User: What surface does this minibinder cover on its target, a phage tail protein?

Target sequence: MTATISISEDDLTTALRGFLLSLVDVSDCVLGQENNVPMPEIGTDYIVMTPIDSVATSTNKWVHDGENGQKKTNRNSQWRCQIDFYGPNAQNNAVIISTMIRDEYAAGWFSSNGSALSPLYSNDPHQTTMINGEQQYEPRWTMDFIGQTNPVITTPQQYMTSANPNAVPVNVQFPPQG

Starting binder sequence: SEEEKKKQIEELKKQYEQNMKNMLKQLFRVLRALLKHGGPDGEEHAMRIFMYLLEETAKQEFERFMEKLKKILSQ

Structure prediction before any mutation:
């Protein structure tokens, strides 16, 4: 049996999407690297979320469950997601979102509606330029969302019934290289 | 042409009016959300945030309008 994780990246993006749509009225809020997602209509207000990284903090908390043959590890992580705003209201929507992320409203919203993710901070939005699929420049407003997540990683715990149990990885890299 | 300038100004006015309407729509959405999740100072907090956002976004919209207007008049 392989290791499992209690919180997926889809859980995080779903929570962030819900928060964004609770505050601003846009035609769509999509993942920037999602295959088979139709591009929103050019000239409308829309949001693109692009997960950037997930960095474990320096403290993992071990929780042993030897009676159930499992080991549970809390992996405290900071999750960073880029938020791009397009459309005639992009600047205003970015101002609204960056303000509300820093407000106690955000902490309350996520705890009630998307508890997999907790807001930590964001930078101020700034304007960038994008070339659309028709080779035309489109202004966009970009900011980063940084949140806290605490997934629980559950691994099987083997009894010492053989030499060299596979419970201790020798060369573990995260994520796999390549 | 003066006629082209007049057309450009009229289109700019329409765009500004639409942008202001969309902005206010978004701000009322935020106000509703704040009032729904209010704490001990919920209404006072909601008004403070709403007024801050209104001032910031209206100022930005007007500055963009004036910038575009100046470009048209300088043609």
């Amino acid at each position: 049996m392989t290791a499992t994780i209690s919180i997926s990246e889809d859980d995080l993006t779903t929570a962030l999407r819900g928060f964004l749509l609770s505050l601003v009225d846009v035609s769509d809020c999509v993942l920037g690297q999602e295959n088979n997602v139709p591009m929103p209509e050019i000239g409308t207000d829309y949001i693109v979320m692009t997960p950037i990284d997930s960095v474990a903090t320096s403290t993992n908390k071990w929780v042993h469950d030897g009676e159930n043959g499992q080991k549970k590890t809390n992996r405290n992580s900071q999750w960073r997601c880029q938020i791009d705003f397009y459309g005639p209201n992009a600047q205003n929507n970015a101002v609204i979102i960056s303000t509300m992320i820093r407000d106690e409203y955000a902490a309350g919203w996520f705890s009630s509606n998307g508890s997999a993710l907790s807001p930590l901070y964001s930078n101020d939005p700034h304007q960038t330029t994008m070339i659309n699929g028709e080779q035309q420049y489109e202004p966009r407003w970009t900011m980063d969302f940084i949140g806290q997540t605490n997934p629980v990683i559950t691994t099987p715990q083997q009894y010492m019934t053989s030499a060299n149990p596979n419970a201790v990885p020798v060369n573990v890299q995260f994520p796999p290289q390549g | 042409s003066e006629e082209e300038k007049k057309k450009q100004i009229e289109e700019l006015k329409k765009q500004y009016e639409q942008n202001m309407k969309n902005m206010l729509k978004q701000l009322f959405r935020v106000l509703r959300a704040l009032l729904k999740h209010g704490g001990p100072d919920g209404e006072e907090h909601a008004m403070r945030i709403f007024m801050y956002l209104l001032e910031e976004t209206a100022k930005q919209e007007f500055e963009r309008f004036m910038e575009k207007l100046k470009k048209i008049l300088s043609q």

Expert: Two helices of the 75-residue binder lie across a largely helical patch. Target V95, I96, T99 and M100 form its mostly nonpolar middle, with Q91 and N92 at one end, D103 and Y105 at the other, and L21 to D25 alongside. All the structures and binding effects discussed here are computed, not measured.

User: What does G to Y at position 38 of the binder do?

Expert: It is predicted to be very damaging. Binder G38, in the first helix, has no steady contact with the target, and the tyrosine mutant cannot be placed reliably. A large ring may be hard to accommodate in this design, but the contacts do not establish a cause.

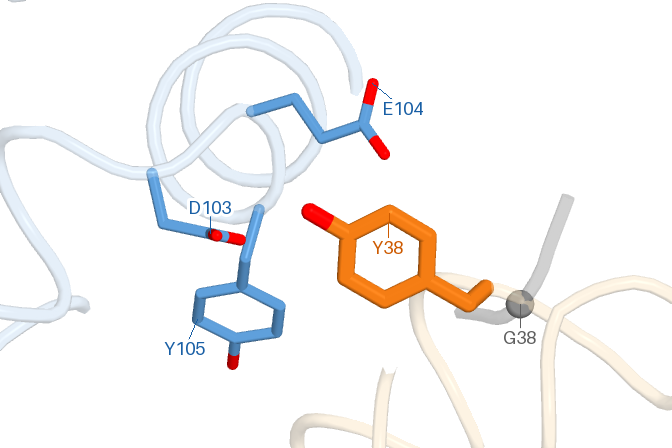
G to Y at binder position 38, overlaid on the earlier pose, with the old side chain gray, the new one orange and target D103, E104 and Y105 blue. The close-ups each come from a single predicted structure, whose polar contacts are dashed; the text counts only contacts that most of the models share.

User: And L to R at position 34?

Expert: This mutant is predicted to bind far more weakly than the starting design. Binder L34 rests against target M100 and Y105, whereas arginine yields no dependable complex. The substitution probably forces a charge into a spot suited to a hydrophobic side chain.

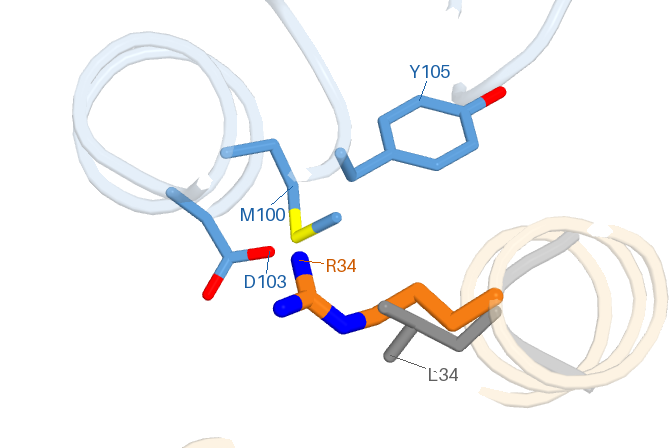
L to R at binder position 34, overlaid on the earlier pose, with target M100, D103 and Y105.

User: What about R to L at position 29?

Expert: It is expected to hurt badly. Binder R29 hydrogen-bonds to the backbone of target L21 and lies against L23 and V24. With leucine, the binder's placement becomes uncertain, so this first-helix position may prefer a long, positively charged side chain.

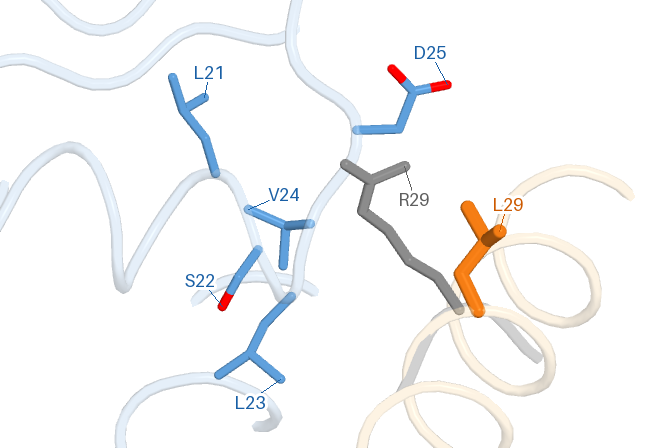
R to L at binder position 29, overlaid on the earlier pose, with target L21 to D25.

User: Suppose M to S at position 23 comes together with H to Y at position 37?

Expert: The double mutant is much less likely to bind, by the model, so the starting design stays. Binder M23 only grazes target N89 and N92, while binder H37 leans on target Y105. No trustworthy arrangement emerges for the mutant, and neither substitution can be blamed alone.

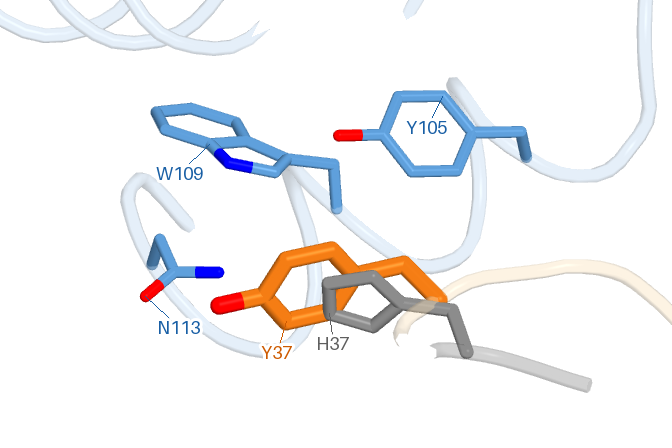
H to Y at binder position 37, overlaid on the earlier pose, with target Y105, W109 and N113.

User: How does L to N at position 53 fare?

Expert: Much weaker binding is predicted. From the second helix, binder L53 nestles among target V95, I96 and T99. Asparagine gives no convincing complex, plausibly because its amide would give up water without finding good partners on that largely nonpolar surface.

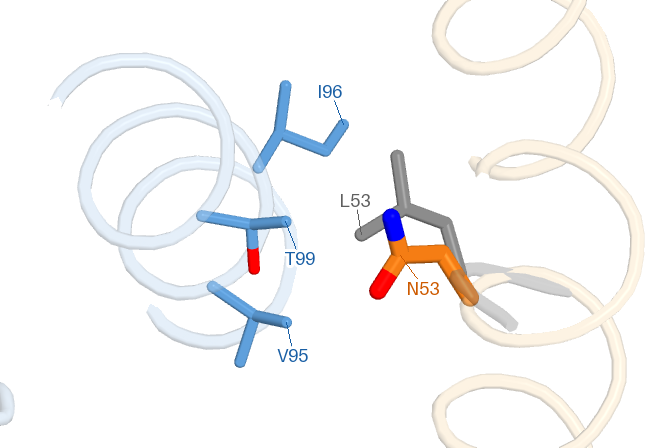
L to N at binder position 53, overlaid on the earlier pose, with target V95, I96 and T99.

User: What about A to L at position 33 with Q to N at position 60?

Expert: The pair is predicted to be advantageous, and it becomes the best design so far. Binder L33 touches target Y105 as the alanine does, but offers more nonpolar surface. Binder N60 keeps the glutamine's packing and hydrogen bond with target Q91 and adds a hydrogen bond to N92. Either substitution, or both, could be responsible.

Elsewhere, binder R29 gains a hydrogen bond to the backbone of target S22, binder Q26 loses its bond to the backbone of target D25, and binder V30 no longer packs against target I96.

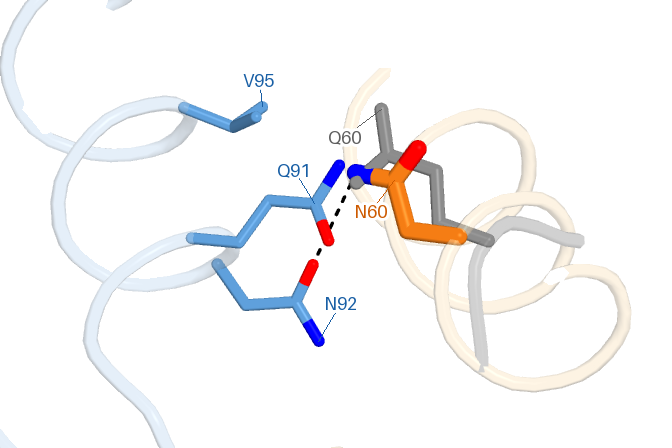
Q to N at binder position 60, with target Q91, N92 and V95.

User: With L33 and N60 in the binder, what does G to Y at position 38 do?

Expert: It is expected to hurt severely relative to the best design so far. The glycine still has no lasting contact to lose, and the mutant has no reliable placement, so the contacts leave this result unexplained.

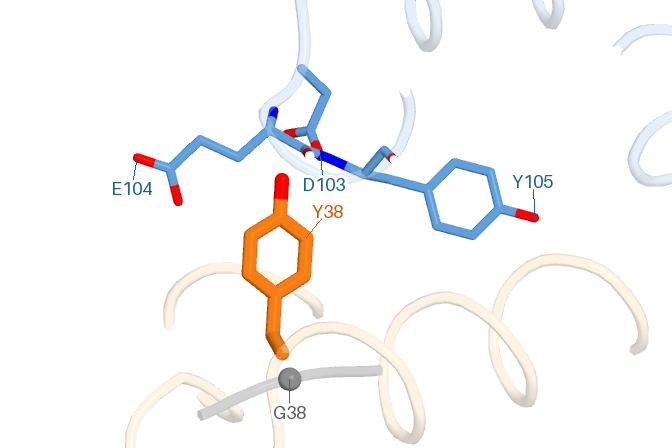
G to Y at binder position 38, overlaid on the earlier pose, with target D103, E104 and Y105.

User: And E to D at position 56?

Expert: By the model, this mutant is far less likely to bind. Binder E56, in the second helix, merely brushes target V95, yet aspartate leaves the complex unresolved. So light a contact hardly explains the loss. Aspartate keeps the charge but is less favorable in helices, which may matter.

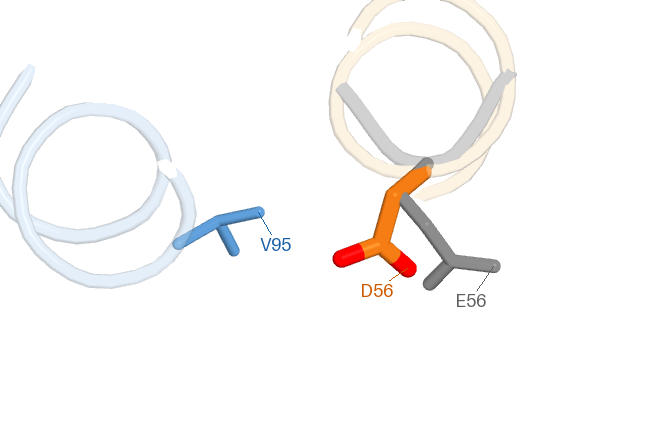
E to D at binder position 56, overlaid on the earlier pose, with target V95.

User: What happens with R to K at position 29?

Expert: The mutant is predicted to bind more tightly, and K29 is carried forward. The arginine hydrogen-bonds to the backbone of target L21 and S22, while lysine only skims those residues, so the contacts do not account for the gain. Given the leucine result, charge or polarity may count for more here than those bonds.

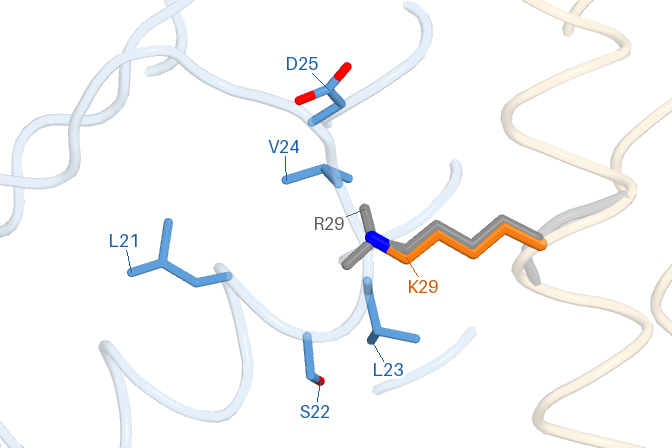
R to K at binder position 29, with target L21 to D25.

User: How about L to E at position 53?

Expert: That substitution is predicted to be highly damaging. Leucine fits against target V95, I96 and T99, and glutamate produces no credible bound arrangement. Together with the asparagine result, this suggests that the patch needs a hydrophobic partner.

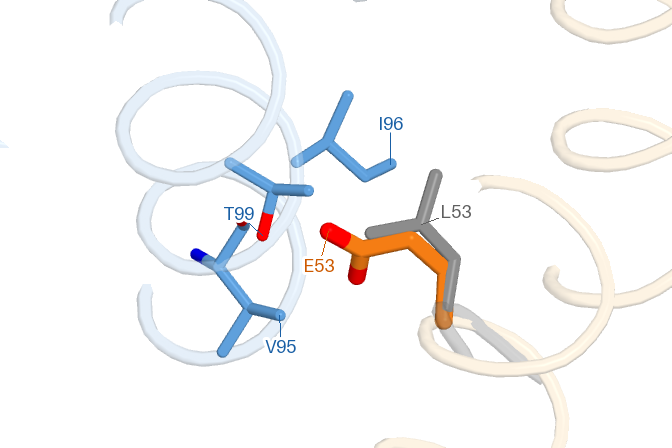
L to E at binder position 53, overlaid on the earlier pose, with target V95, I96 and T99.

User: With K29, L33 and N60 in the binder, what does G to Y at position 38 do?

Expert: Here it is expected to help, and Y38 joins the best design so far. Where glycine makes no steady contact, tyrosine lies against target D103 and hydrogen-bonds both to it and to the backbone of target Y105, which plausibly extends the interface.

Only K29 separates this mutant from the previous one with Y38. The tyrosine's effect therefore depends on the rest of the binder, although the contacts do not show how the two positions are linked.

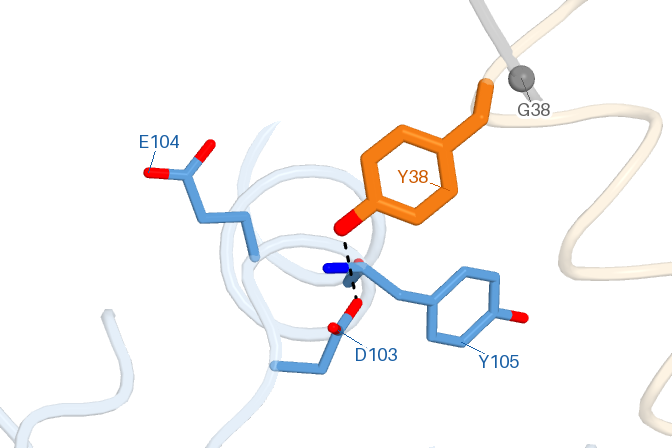
G to Y at binder position 38, with target D103, E104 and Y105.

User: What comes of L to E at position 27?

Expert: Predicted binding is far weaker. Binder L27, in the first helix, sits against target I96, and the glutamate mutant finds no well-defined position. A carboxylate is probably a poor neighbor for that hydrocarbon side chain.

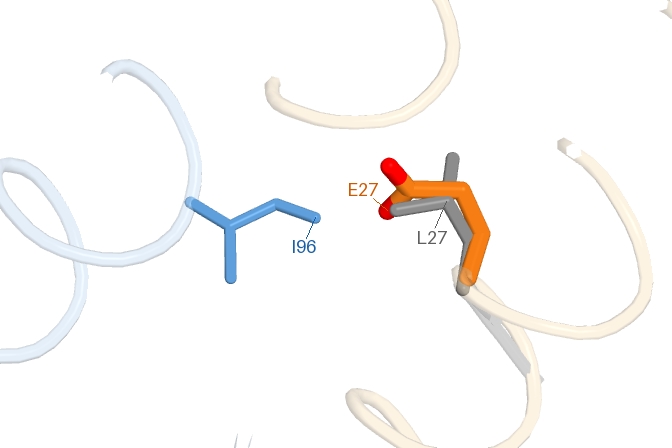
L to E at binder position 27, overlaid on the earlier pose, with target I96.

User: And Y to I at position 38?

Expert: It is expected to hurt greatly, so the tyrosine stays. Isoleucine's shorter, nonpolar side chain cannot reproduce the hydrogen bonds to target D103 and the Y105 backbone, and the modelled complex becomes unreliable. In this design, reach and a hydroxyl group seem to matter.

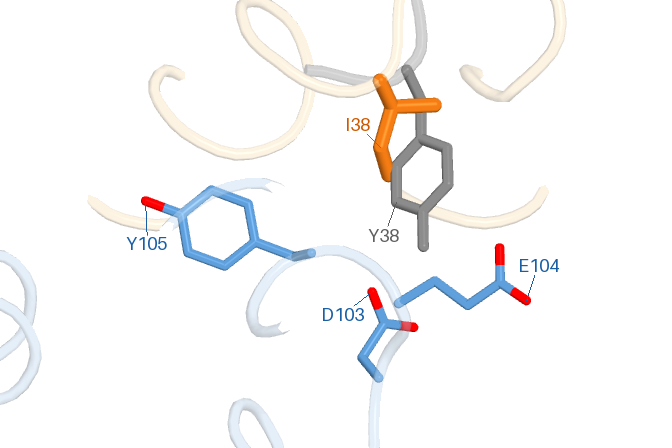
Y to I at binder position 38, overlaid on the earlier pose, with target D103, E104 and Y105.

User: What does N to D at position 60 do?

Expert: It makes binding much less likely, by the model. Binder N60 hydrogen-bonds to target Q91 and N92, whereas the aspartate mutant has no clear docking position. Aspartate is similar in shape but is charged and lacks the amide's hydrogen-bond donor, and either difference could be the cause.

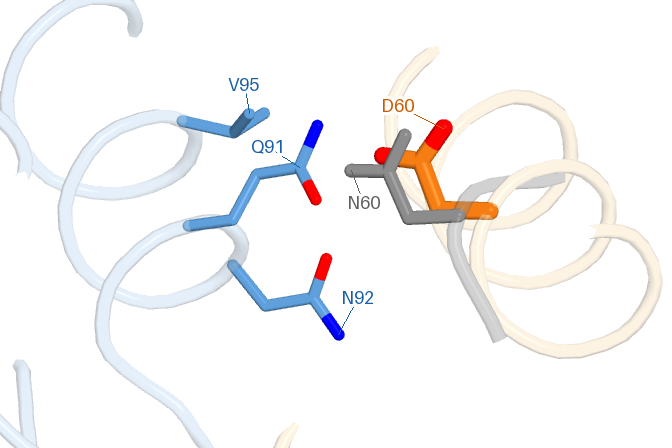
N to D at binder position 60, overlaid on the earlier pose, with target Q91, N92 and V95.

User: How does R to E at position 64 fare?

Expert: It is predicted to be tolerated, with about the same result, so the best design so far keeps R64. In that design, the arginine makes only glancing contact with target P88 and Q91. Glutamate just brushes P88, while binder M23 gains contact with target N92. Position 64 appears peripheral enough to accept either charge.

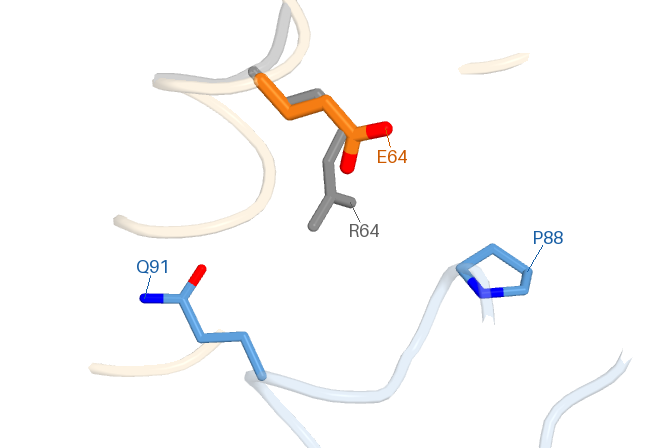
R to E at binder position 64, with target P88 and Q91.

User: Which design ranks highest overall?

Expert: The one carrying K29, L33, Y38 and N60. It is predicted to bind far more tightly than the starting design, with a confidently modelled interface.

Its sequence: SEEEKKKQIEELKKQYEQNMKNMLKQLFKVLRLLLKHYGPDGEEHAMRIFMYLLEETAKNEFERFMEKLKKILSQ

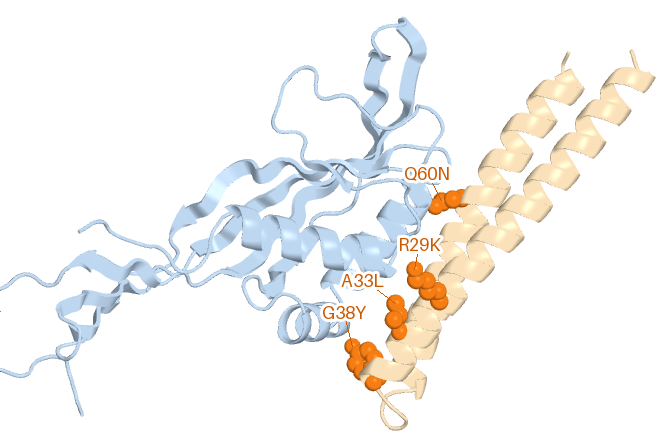
The whole final complex, with the target pale blue, the binder pale orange and side chains that differ from the start as orange spheres.

User: What does this target want from a binder?

Expert: The predictions favor a hydrophobic center: binder L27 on target I96, binder L34 on target M100 and Y105, and binder L53 on target V95, I96 and T99.

Around that center, they favor polar contacts. A neutral amide at binder position 60 meets target Q91 and N92, though N60's advantage over glutamine is seen only together with binder L33. Lysine is preferred at binder position 29, and tyrosine at 38 reaches target D103 and the Y105 backbone, but is favored only in the design that has K29.

In the binder, the predictions argue against charged or polar replacements for the central leucines, leucine at 29, isoleucine at 38, aspartate at 56 or 60, and S23 combined with Y37.